# Mutating an antibody against a Bacteroidota acetyltransferase

The target, an acetyltransferase from Bacteroidota (possibly one domain): MKCGANTLITDSDWHLEDARTGKPQPIVIEDNVWLGVNVTVLKGVRIGANSVIGAHSLVVKDIPANVIAAGNPCKVIKAL

The starting antibody Fv: VH: DVQLQESGPSLVKPSQTLSLTCSVTGDSITSDSWSWIRKFPGNRLEYMGYVNFEGGAYYNPSLKSRISITRDTSKNQYYLDLNSVTTEDTATYYCANYLDGYWGQGTLVTVSA VL: DIVLTQSPATLSVTPGNSVSLSCRASQSGLIYVHWYQQKSHESPRLLIKASDDRASGIPSRFSGSGSGTDFTLSINSVETEDFGMYFCQQFLYMPPTFGGGTKLEIK

Folding the sequences together gives this model.
């Protein structure tokens, strides 16, 4: 996993939403993904290779490879 | 065809709370994050914050202690409260969805004694 | 916050000529910008998403380019309905920030 151009993930960018609701599900961050600060990725989500995720995004479902996405909930803005 | 419409007072006195409503049609407010943005005299735009699909909010740190953004999903509306206003809060206030390019018409709010 | 500096502040053009509007970011990290048009007494209209992706319904005379810290909106063969304000906005960093705008006016 790659921490984007600022290379800074300073505030709990890797917390799972709710381990109390059931068993842990893995998060998969594929190669060359850029994550902004304060990104939250829910359990069981996969983020495809080369994708860019804007700061403060909440990733609730899989993000395809080679896209720019942002928001809460995180949505695809553009294919790269 | 998402449509947004701001409503609320056009004149607010200093030290009072500015309160605006955004009515959303054509989409559920639980499908996106919904923003408030203002344009000052002189055309400077400022992103104020959003409320997300679960009711959580983000606030621009420049406004953190004065701003509240909330929603009512049953009315498909979201709201801005900006406390302790001064004349420097005079601006056109827009509601908008997060990043998809749907904006309301804007409402001018003047803060004046 | 990321500061976006737009230039020129005002651009006078005869309809039919082409123009380029500049947006420059204050830091060299990964940056993408949206471009908006705002005509007098109207809400902003999204023209270009993420630096180069023309939004739905936007005429092909509008195009965006750039990377790093330098971004350009180009308008080929300006039409009379194109006069107004143009803003860039970055969105990868919070808070999202806007440029100061370029006014496009008839020469």
């Amino acid at each position: 996993m790659k921490c984007g151009a600022n290379t800074l993930i300073t505030d709990s960018d890797w917390h799972l939403e709710d381990a109390r609701t059931g068993k842990p599900q893995p998060i998969v961050i594929e190669d060359n993904v850029w994550l902004g600060v304060n990104v939250t990725v829910l359990k069981g989500v996969r983020i495809g290779a080369n994708s860019v995720i804007g700061a403060h995004s909440l990733v609730v479902k899989d993000i395809p490879a080679n896209v720019i996405a942002a928001g809460n909930p995180c949505k695809v803005i553009k294919a790269l | 065809d998402v449509q947004l419409q701001e409503s609320g007072p056009s004149l607010v006195k200093p030290s009072q709370t500015l309160s605006l409503t955004c009515s959303v049609t054509g989409d559920s407010i639980t499908s996106d994050s919904w923003s408030w943005i203002r344009k000052f005299p002189g055309n400077r735009l400022e992103y104020m914050g959003y409320v997300n699909f679960e009711g959580g909010a983000y606030y621009n740190p420049s406004l953190k202690s004065r701003i509240s953004i909330t929603r009512d999903t049953s009315k498909n509306q979201y709201y801005l409260d900006l406390n302790s206003v001064t004349t420097e809060d005079t601006a056109t206030y827009y509601c908008a969805n997060y990043l998809d390019g749907y904006w309301g018409q804007g409402t001018l709010v003047t803060v004046s004694a | 916050d990321i500061v976006l500096t737009q230039s020129p502040a005002t651009l006078s053009v005869t309809p039919g000529n082409s123009v380029s509007l500049s947006c420059r970011a204050s830091q060299s990290g990964l940056i993408y910008v949206h471009w908006y048009q705002q005509k007098s007494h109207e809400s902003p209209r999204l023209l270009i998403k993420a630096s180069d992706d023309r939004a739905s319904g936007i005429p092909s005379r509008f195009s965006g380019s750039g990377s790093g810290t330098d971004f350009t909106l180009s308008i080929n063969s300006v039409e009379t309905e194109d006069f107004g304000m143009y803003f860039c906005q970055q969105f990868l960093y919070m808070p999202p920030t806007f440029g100061g705008g370029t006014k496009l006016e008839i020469k």

The site spans strands carrying Ile68, Lys75, Ile77 and Lys78, and loops carrying Trp34, Val52, Gly54 to His56, Leu58 and Gly71 to Pro73. Antibody residues take H: (heavy) or L: (light), numbered sequentially along each chain; unprefixed residues are the target's.

All structures and binding outcomes here are predictions, with no measurements behind them. Each mutant is built from and compared with the baseline, the best design so far.

## Mutant 1

Problem: Is the effect of H:Phe53 to Tyr, L:Leu30 to Phe and L:Asp53 to Thr on affinity positive, negative or null?

Solution: Negative, by prediction. In CDR-H2, H:Tyr53 still lies against Leu58, Asn72 and Pro73, while in CDR-L1, L:Phe30 keeps Trp34 and Val52. However, L:Thr53 only grazes Lys78, and Asn72 loses its contact with H:Tyr50 and hydrogen bond with H:Asn52. Removing a negative charge beside lysine may contribute.

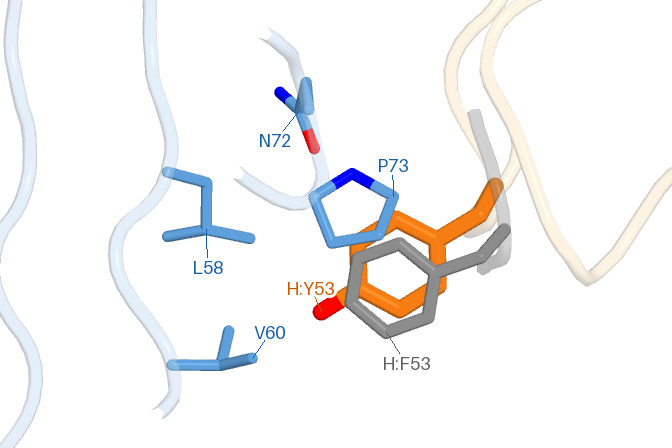
H:Phe53 to Tyr beside Leu58, Val60, Asn72 and Pro73, with the old side chain gray, the new orange and target residues blue. Dashes in these pictures mark polar contacts in a single prediction; the text counts only contacts that most of the models share.

## Mutant 2

Problem: Which way do H:Tyr98 to Gly, L:Lys49 to Asn and L:Leu92 to Asp shift affinity?

Solution: Sharply downward, the prediction suggests, with no reliable binding geometry. In the baseline, H:Tyr98 covers Gly71, framework L:Lys49 grazes Ile77 and Lys78, and L:Leu92 of CDR-L3 meets Trp34 and Val52. Losing a ring and putting charge against hydrophobic residues are both plausible costs.

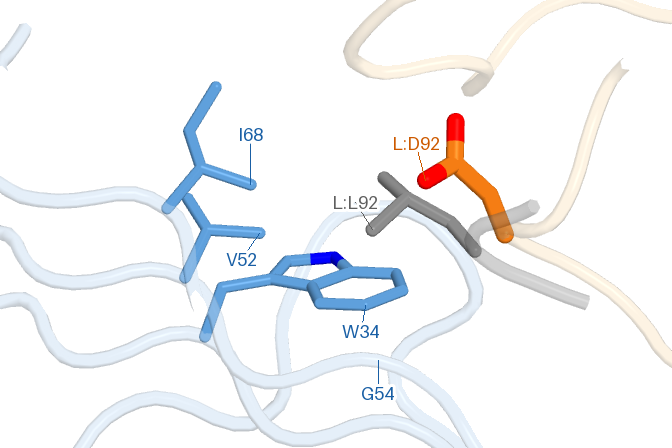
L:Leu92 to Asp, overlaid on the baseline pose, near Trp34, Val52, Gly54 and Ile68.

## Mutant 3

Problem: Do H:Ser33 to Trp, H:Phe53 to Tyr and L:Met94 to His reduce affinity?

Solution: Yes, predicted affinity decreases. In CDR-H1, H:Trp33 trades serine's hydrogen bond to the Asn72 backbone for contact with Gly71 and Asn72. The other replacements keep their partners, but H:Tyr50 and H:Tyr98 lose theirs, perhaps crowded out by the indole.

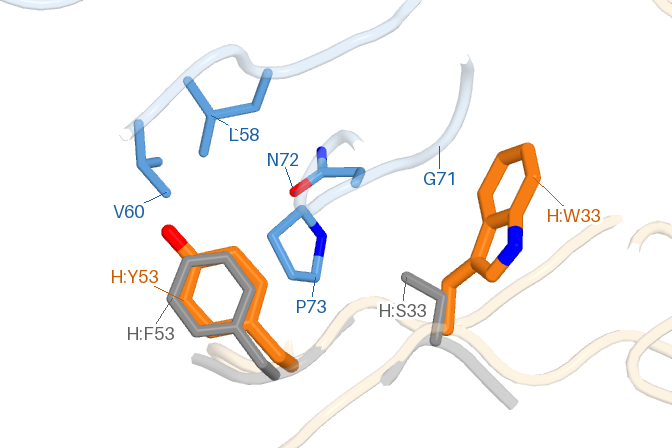
H:Phe53 to Tyr and H:Ser33 to Trp around Leu58, Gly71, Asn72 and Pro73.

## Mutant 4

Problem: Should a mutant with H:Tyr50 to Arg, L:Asp52 to Glu and L:Leu92 to Val keep, gain or lose binding?

Solution: It is expected to lose heavily, and no trustworthy pose emerges. Arginine replaces a ring against Asn72, glutamate lengthens the salt-bridge partner of Lys78, and valine shortens a hydrophobic contact. Even the conservative changes could disturb the fit.

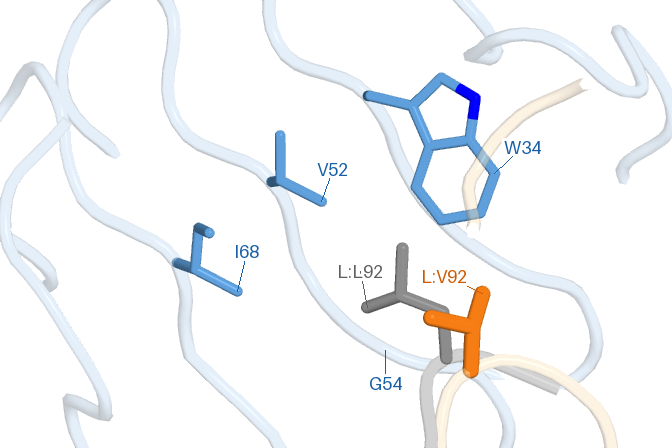
L:Leu92 to Val, overlaid on the baseline pose, near Trp34, Val52, Gly54 and Ile68.

## Mutant 5

Problem: What happens to binding with H:Phe53 to Trp and L:Leu30 to Tyr?

Solution: It likely stays put. H:Trp53 keeps Leu58 and Pro73, reaches Val60 and hydrogen-bonds to Asn72, while H:Asn52 loses its bond there. L:Tyr30 retains Trp34 and Val52, as L:Leu92 leaves them for Gly54 and Ile68. Gains and losses may cancel, and the baseline stands.

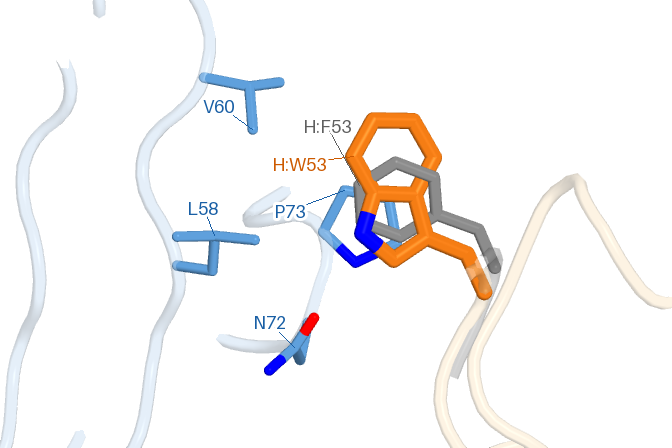
H:Phe53 to Trp beside Leu58, Val60, Asn72 and Pro73.

## Mutant 6

Problem: Is the effect of H:Asp32 to Leu, H:Tyr50 to Phe and L:His34 to Thr positive, negative or null?

Solution: The predicted effect is strongly negative, with no dependable pose. Leucine cannot reproduce H:Asp32's salt bridge to Lys75, a likely cost. The lost hydroxyl of H:Tyr50, beside Asn72, or ring of L:His34, grazing Ile77, could also matter.

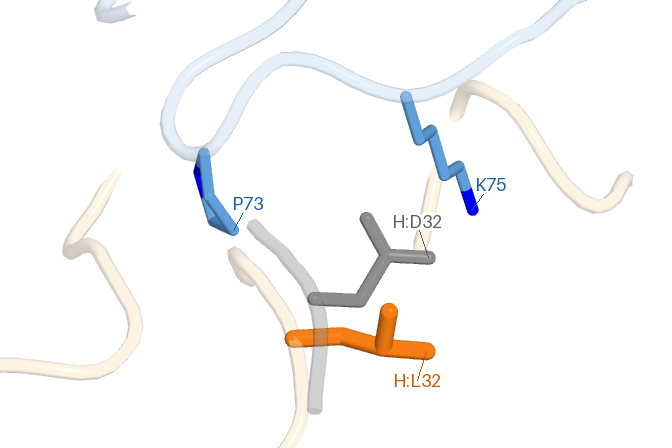
H:Asp32 to Leu near Pro73 and Lys75.

## Mutant 7

Problem: Predict how H:Tyr58 to Lys and L:Tyr32 to Lys shift affinity.

Solution: Affinity likely plunges, and the antibody cannot be placed with confidence. The tyrosines rest against His56 and Ile68, respectively. Lysine lacks their flat faces and brings positive charge to a site already carrying Lys75 and Lys78.

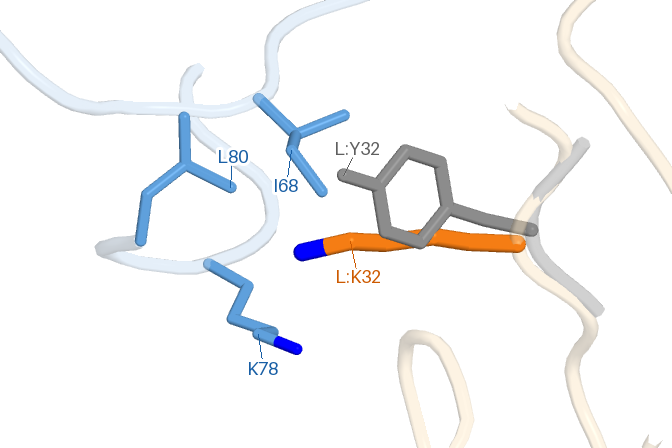
L:Tyr32 to Lys, overlaid on the baseline pose, near Ile68, Lys78 and Leu80.

## Mutant 8

Problem: Do H:Asp32 to Phe and L:Ala50 to Phe reduce affinity?

Solution: Yes, predicted affinity falls steeply, leaving no convincing pose. The acid facing Lys75 is again removed. L:Ala50 of CDR-L2 sits against Lys78 and hydrogen-bonds to it through its own backbone, so a ring may not fit there.

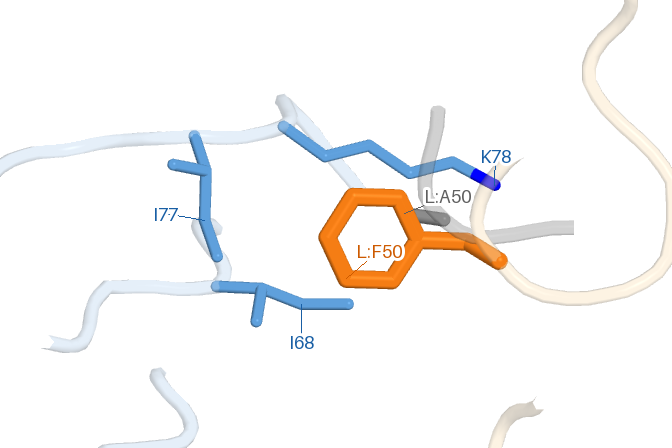
L:Ala50 to Phe near Ile68, Ile77 and Lys78.

## Mutant 9

Problem: Should a mutant with H:Asn52 to Ser, H:Ala57 to Thr and L:Leu30 to Met keep, gain or lose binding?

Solution: It likely gains, and becomes the baseline. H:Ser52 touches Asn72 without asparagine's hydrogen bond, and H:57 has no stable contact before or after. L:Met30 keeps Trp34 and Val52, where its flexibility may help. L:Leu92 exchanges Trp34 for Gly54 and Ile68, but it also does so in mutant 1, so that alone cannot explain the gain.

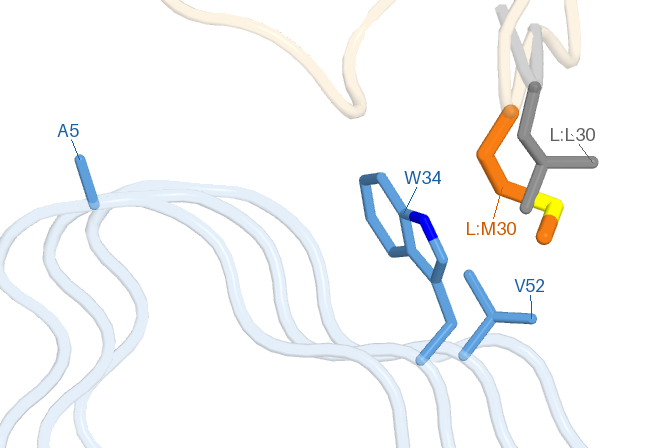
L:Leu30 to Met beside Ala5, Trp34 and Val52.

## Mutant 10

Problem: What happens to binding with H:Phe53 to Glu, H:Asp100 to Thr and L:Leu92 to Phe?

Solution: It likely drops sharply, and no pose is reliable. Glutamate puts charge where a ring meets Leu58 and Pro73, threonine removes a CDR-H3 acid near Lys75, and phenylalanine adds bulk by Val52, Gly54 and Ile68. Any could be responsible.

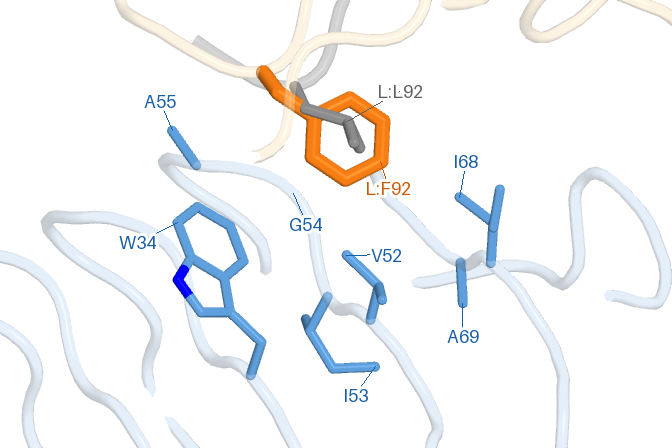
L:Leu92 to Phe near Val52, Gly54, Ala55 and Ile68.

## Mutant 11

Problem: Is the effect of H:Phe53 to Tyr and L:Met94 to Glu positive, negative or null?

Solution: Strongly negative, by prediction, although both positions keep their contacts. Lys75 swaps its hydrogen bond with the H:Ser31 backbone for a salt bridge with H:Asp100. L:Glu94 may pay to shed water against Ala55 and His56, but H:Tyr53, present in two earlier setbacks, is also suspect.

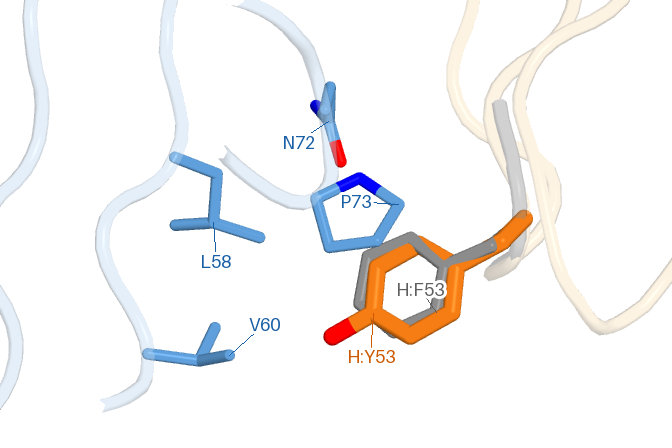
H:Phe53 to Tyr beside Leu58, Val60, Asn72 and Pro73.

## Mutant 12

Problem: Which way do H:Ser31 to Ala, H:Ser33 to Asn and H:Asp100 to Pro shift affinity?

Solution: Downward; affinity likely drops. H:Ala31 preserves the backbone bond to Lys75, but H:Asn33 loses the bond to Asn72, and H:Pro100 makes no lasting contact. H:Phe53 also leaves Leu58. These losses apparently outweigh new contacts from H:Leu99 to Ile77 and L:Phe91 to Ile68.

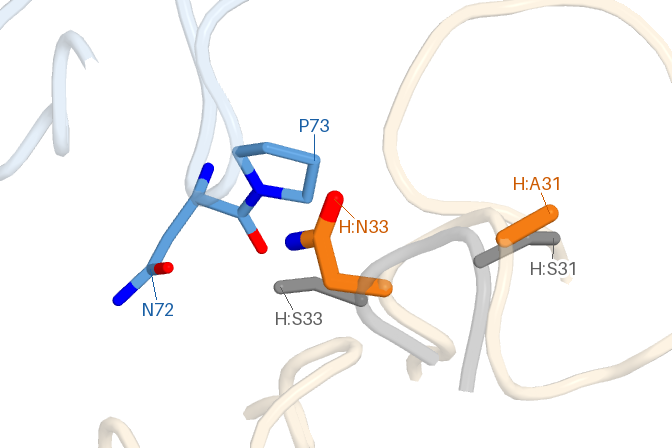
H:Ser33 to Asn and H:Ser31 to Ala near Asn72 and Pro73.

## Mutant 13

Problem: Do L:Met30 to Ile and L:Leu92 to Phe reduce affinity?

Solution: Yes, predicted affinity decreases greatly. L:Ile30 retains Trp34 and Val52; L:Phe92 keeps its contacts, including the backbone bond with Ala55, and adds Ile53. Lys75 switches partners as in mutant 11. The contacts do not explain the loss, though branching and bulk might strain this shared patch.

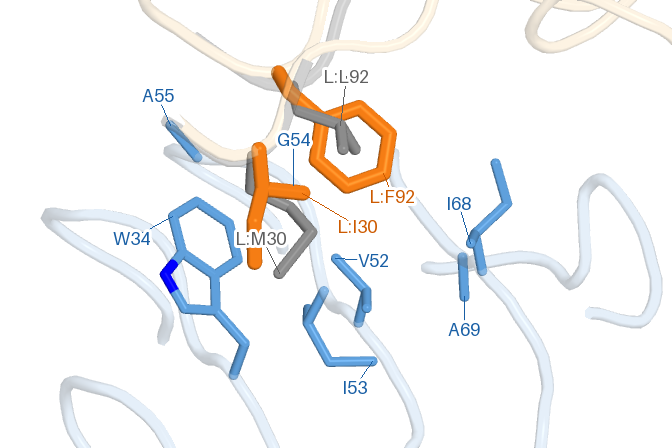
L:Leu92 to Phe and L:Met30 to Ile around Trp34, Val52, Ile53 and Ile68.

## Mutant 14

Problem: Should a mutant with H:Ser33 to His and H:Phe53 to Pro keep, gain or lose binding?

Solution: A large loss is expected, with no credible pose. Histidine may be unable to reproduce serine's bond to the Asn72 backbone. Proline removes the ring covering Leu58 and Pro73 and may distort CDR-H2.

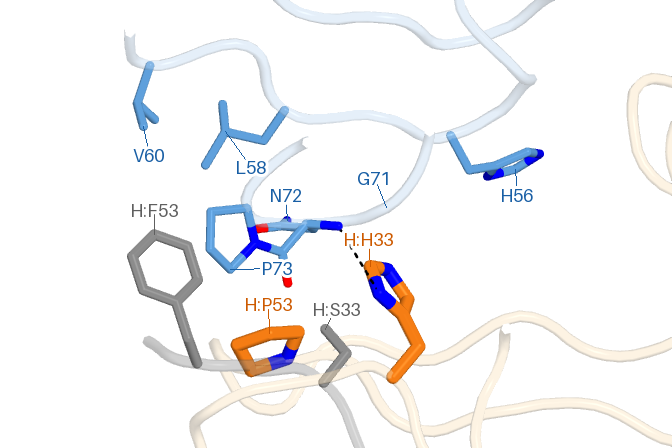
H:Phe53 to Pro and H:Ser33 to His near Leu58, Asn72 and Pro73.

## Mutant 15

Problem: What happens to binding with H:Ser31 to Asp and H:Ser33 to Gln?

Solution: It likely goes up, and both mutations join the baseline. H:Gln33 keeps the bond to the Asn72 backbone, perhaps through reach and flexibility that asparagine lacks. H:Asp31 loses the Lys75 bond and only brushes Pro73, though its charge may suit the nearby lysine. H:Asp100 now pairs with Lys75 and L:Phe91 reaches Ile68, while H:Tyr98 leaves Gly71.

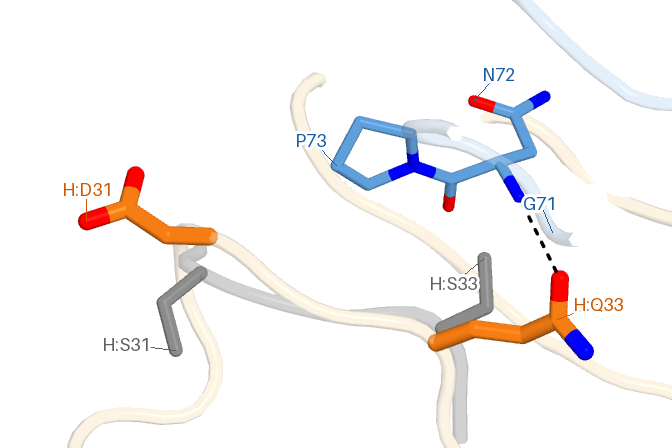
H:Ser33 to Gln and H:Ser31 to Asp near Gly71, Asn72 and Pro73.

## Mutant 16

Problem: Is the effect of H:Ser52 to His and L:Asp53 to Gln positive, negative or null?

Solution: Negative, by prediction. In this baseline H:Ser52 hydrogen-bonds to Asn72, whereas histidine only touches it. L:Gln53 stays against Lys78 but has no complementary charge. Both changes could hurt, and the contacts of H:Tyr50 with Asn72 and L:Phe91 with Ile68 also disappear.

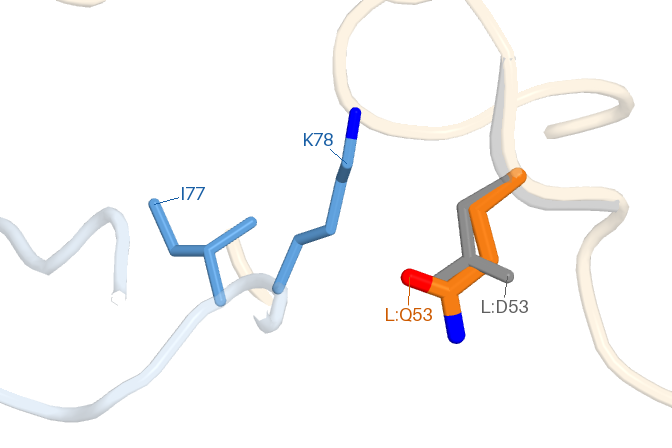
L:Asp53 to Gln near Ile77 and Lys78.

## Mutant 17

Problem: Predict how H:Tyr58 to Phe and H:Asn97 to Arg shift affinity.

Solution: Upward; affinity likely rises, giving a new baseline. H:Phe58 keeps His56, suggesting the hydroxyl is dispensable. H:Asn97 grazes Lys75, but arginine has no steady contact. H:Gln33 now also nestles against Asn72 and H:Tyr98 regains Gly71, while H:Tyr50 leaves Asn72, L:Phe91 leaves Ile68 and the H:Asp100 salt bridge breaks. These exchanges do not clearly explain the gain.

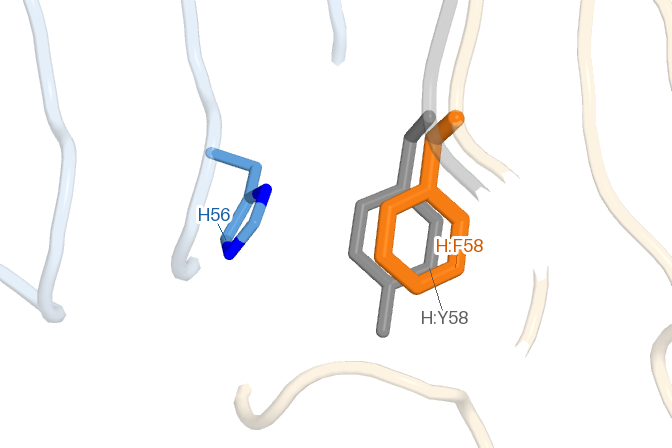
H:Tyr58 to Phe beside His56.

## What the target wants

The best design combines mutants 9, 15 and 17: VH: DVQLQESGPSLVKPSQTLSLTCSVTGDSITDDQWSWIRKFPGNRLEYMGYVSFEGGTFYNPSLKSRISITRDTSKNQYYLDLNSVTTEDTATYYCARYLDGYWGQGTLVTVSA VL: DIVLTQSPATLSVTPGNSVSLSCRASQSGMIYVHWYQQKSHESPRLLIKASDDRASGIPSRFSGSGSGTDFTLSINSVETEDFGMYFCQQFLYMPPTFGGGTKLEIK

It has a confidently modelled interface and is predicted to bind far better than the starting antibody.

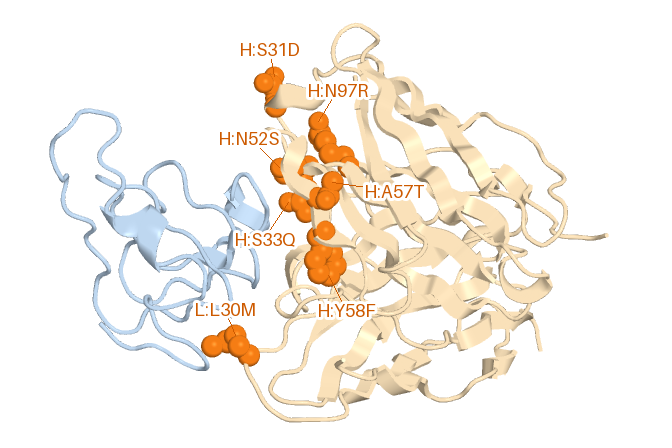
The final complex, with the target pale blue, the antibody pale orange and mutated side chains as orange spheres.

No mutation is tested alone, so preferences at single positions are inferences. The predictions favor acids facing the lysines: H:Asp32 at Lys75, and L:Asp52 and L:Asp53 at Lys78, beside a small L:Ala50. At Asn72 they favor a backbone hydrogen bond from H:33, with glutamine or serine, and a compact residue at H:52.

Rings suit H:53 against Leu58 and Pro73, H:58 against His56, H:98 over Gly71, L:32 against Ile68, L:91 against Ile77 and L:93 against Trp34. Nonpolar L:Met30, L:Leu92 and L:Met94 suit the surface from Trp34 and Val52 to His56.

The predictions argue against neutralizing those acids, putting charge on the nonpolar contacts, introducing rings at H:33 or L:50, and replacing L:Leu92. Tyrosine at H:53 appears only in weaker designs, and added contacts alone do not ensure better predicted binding.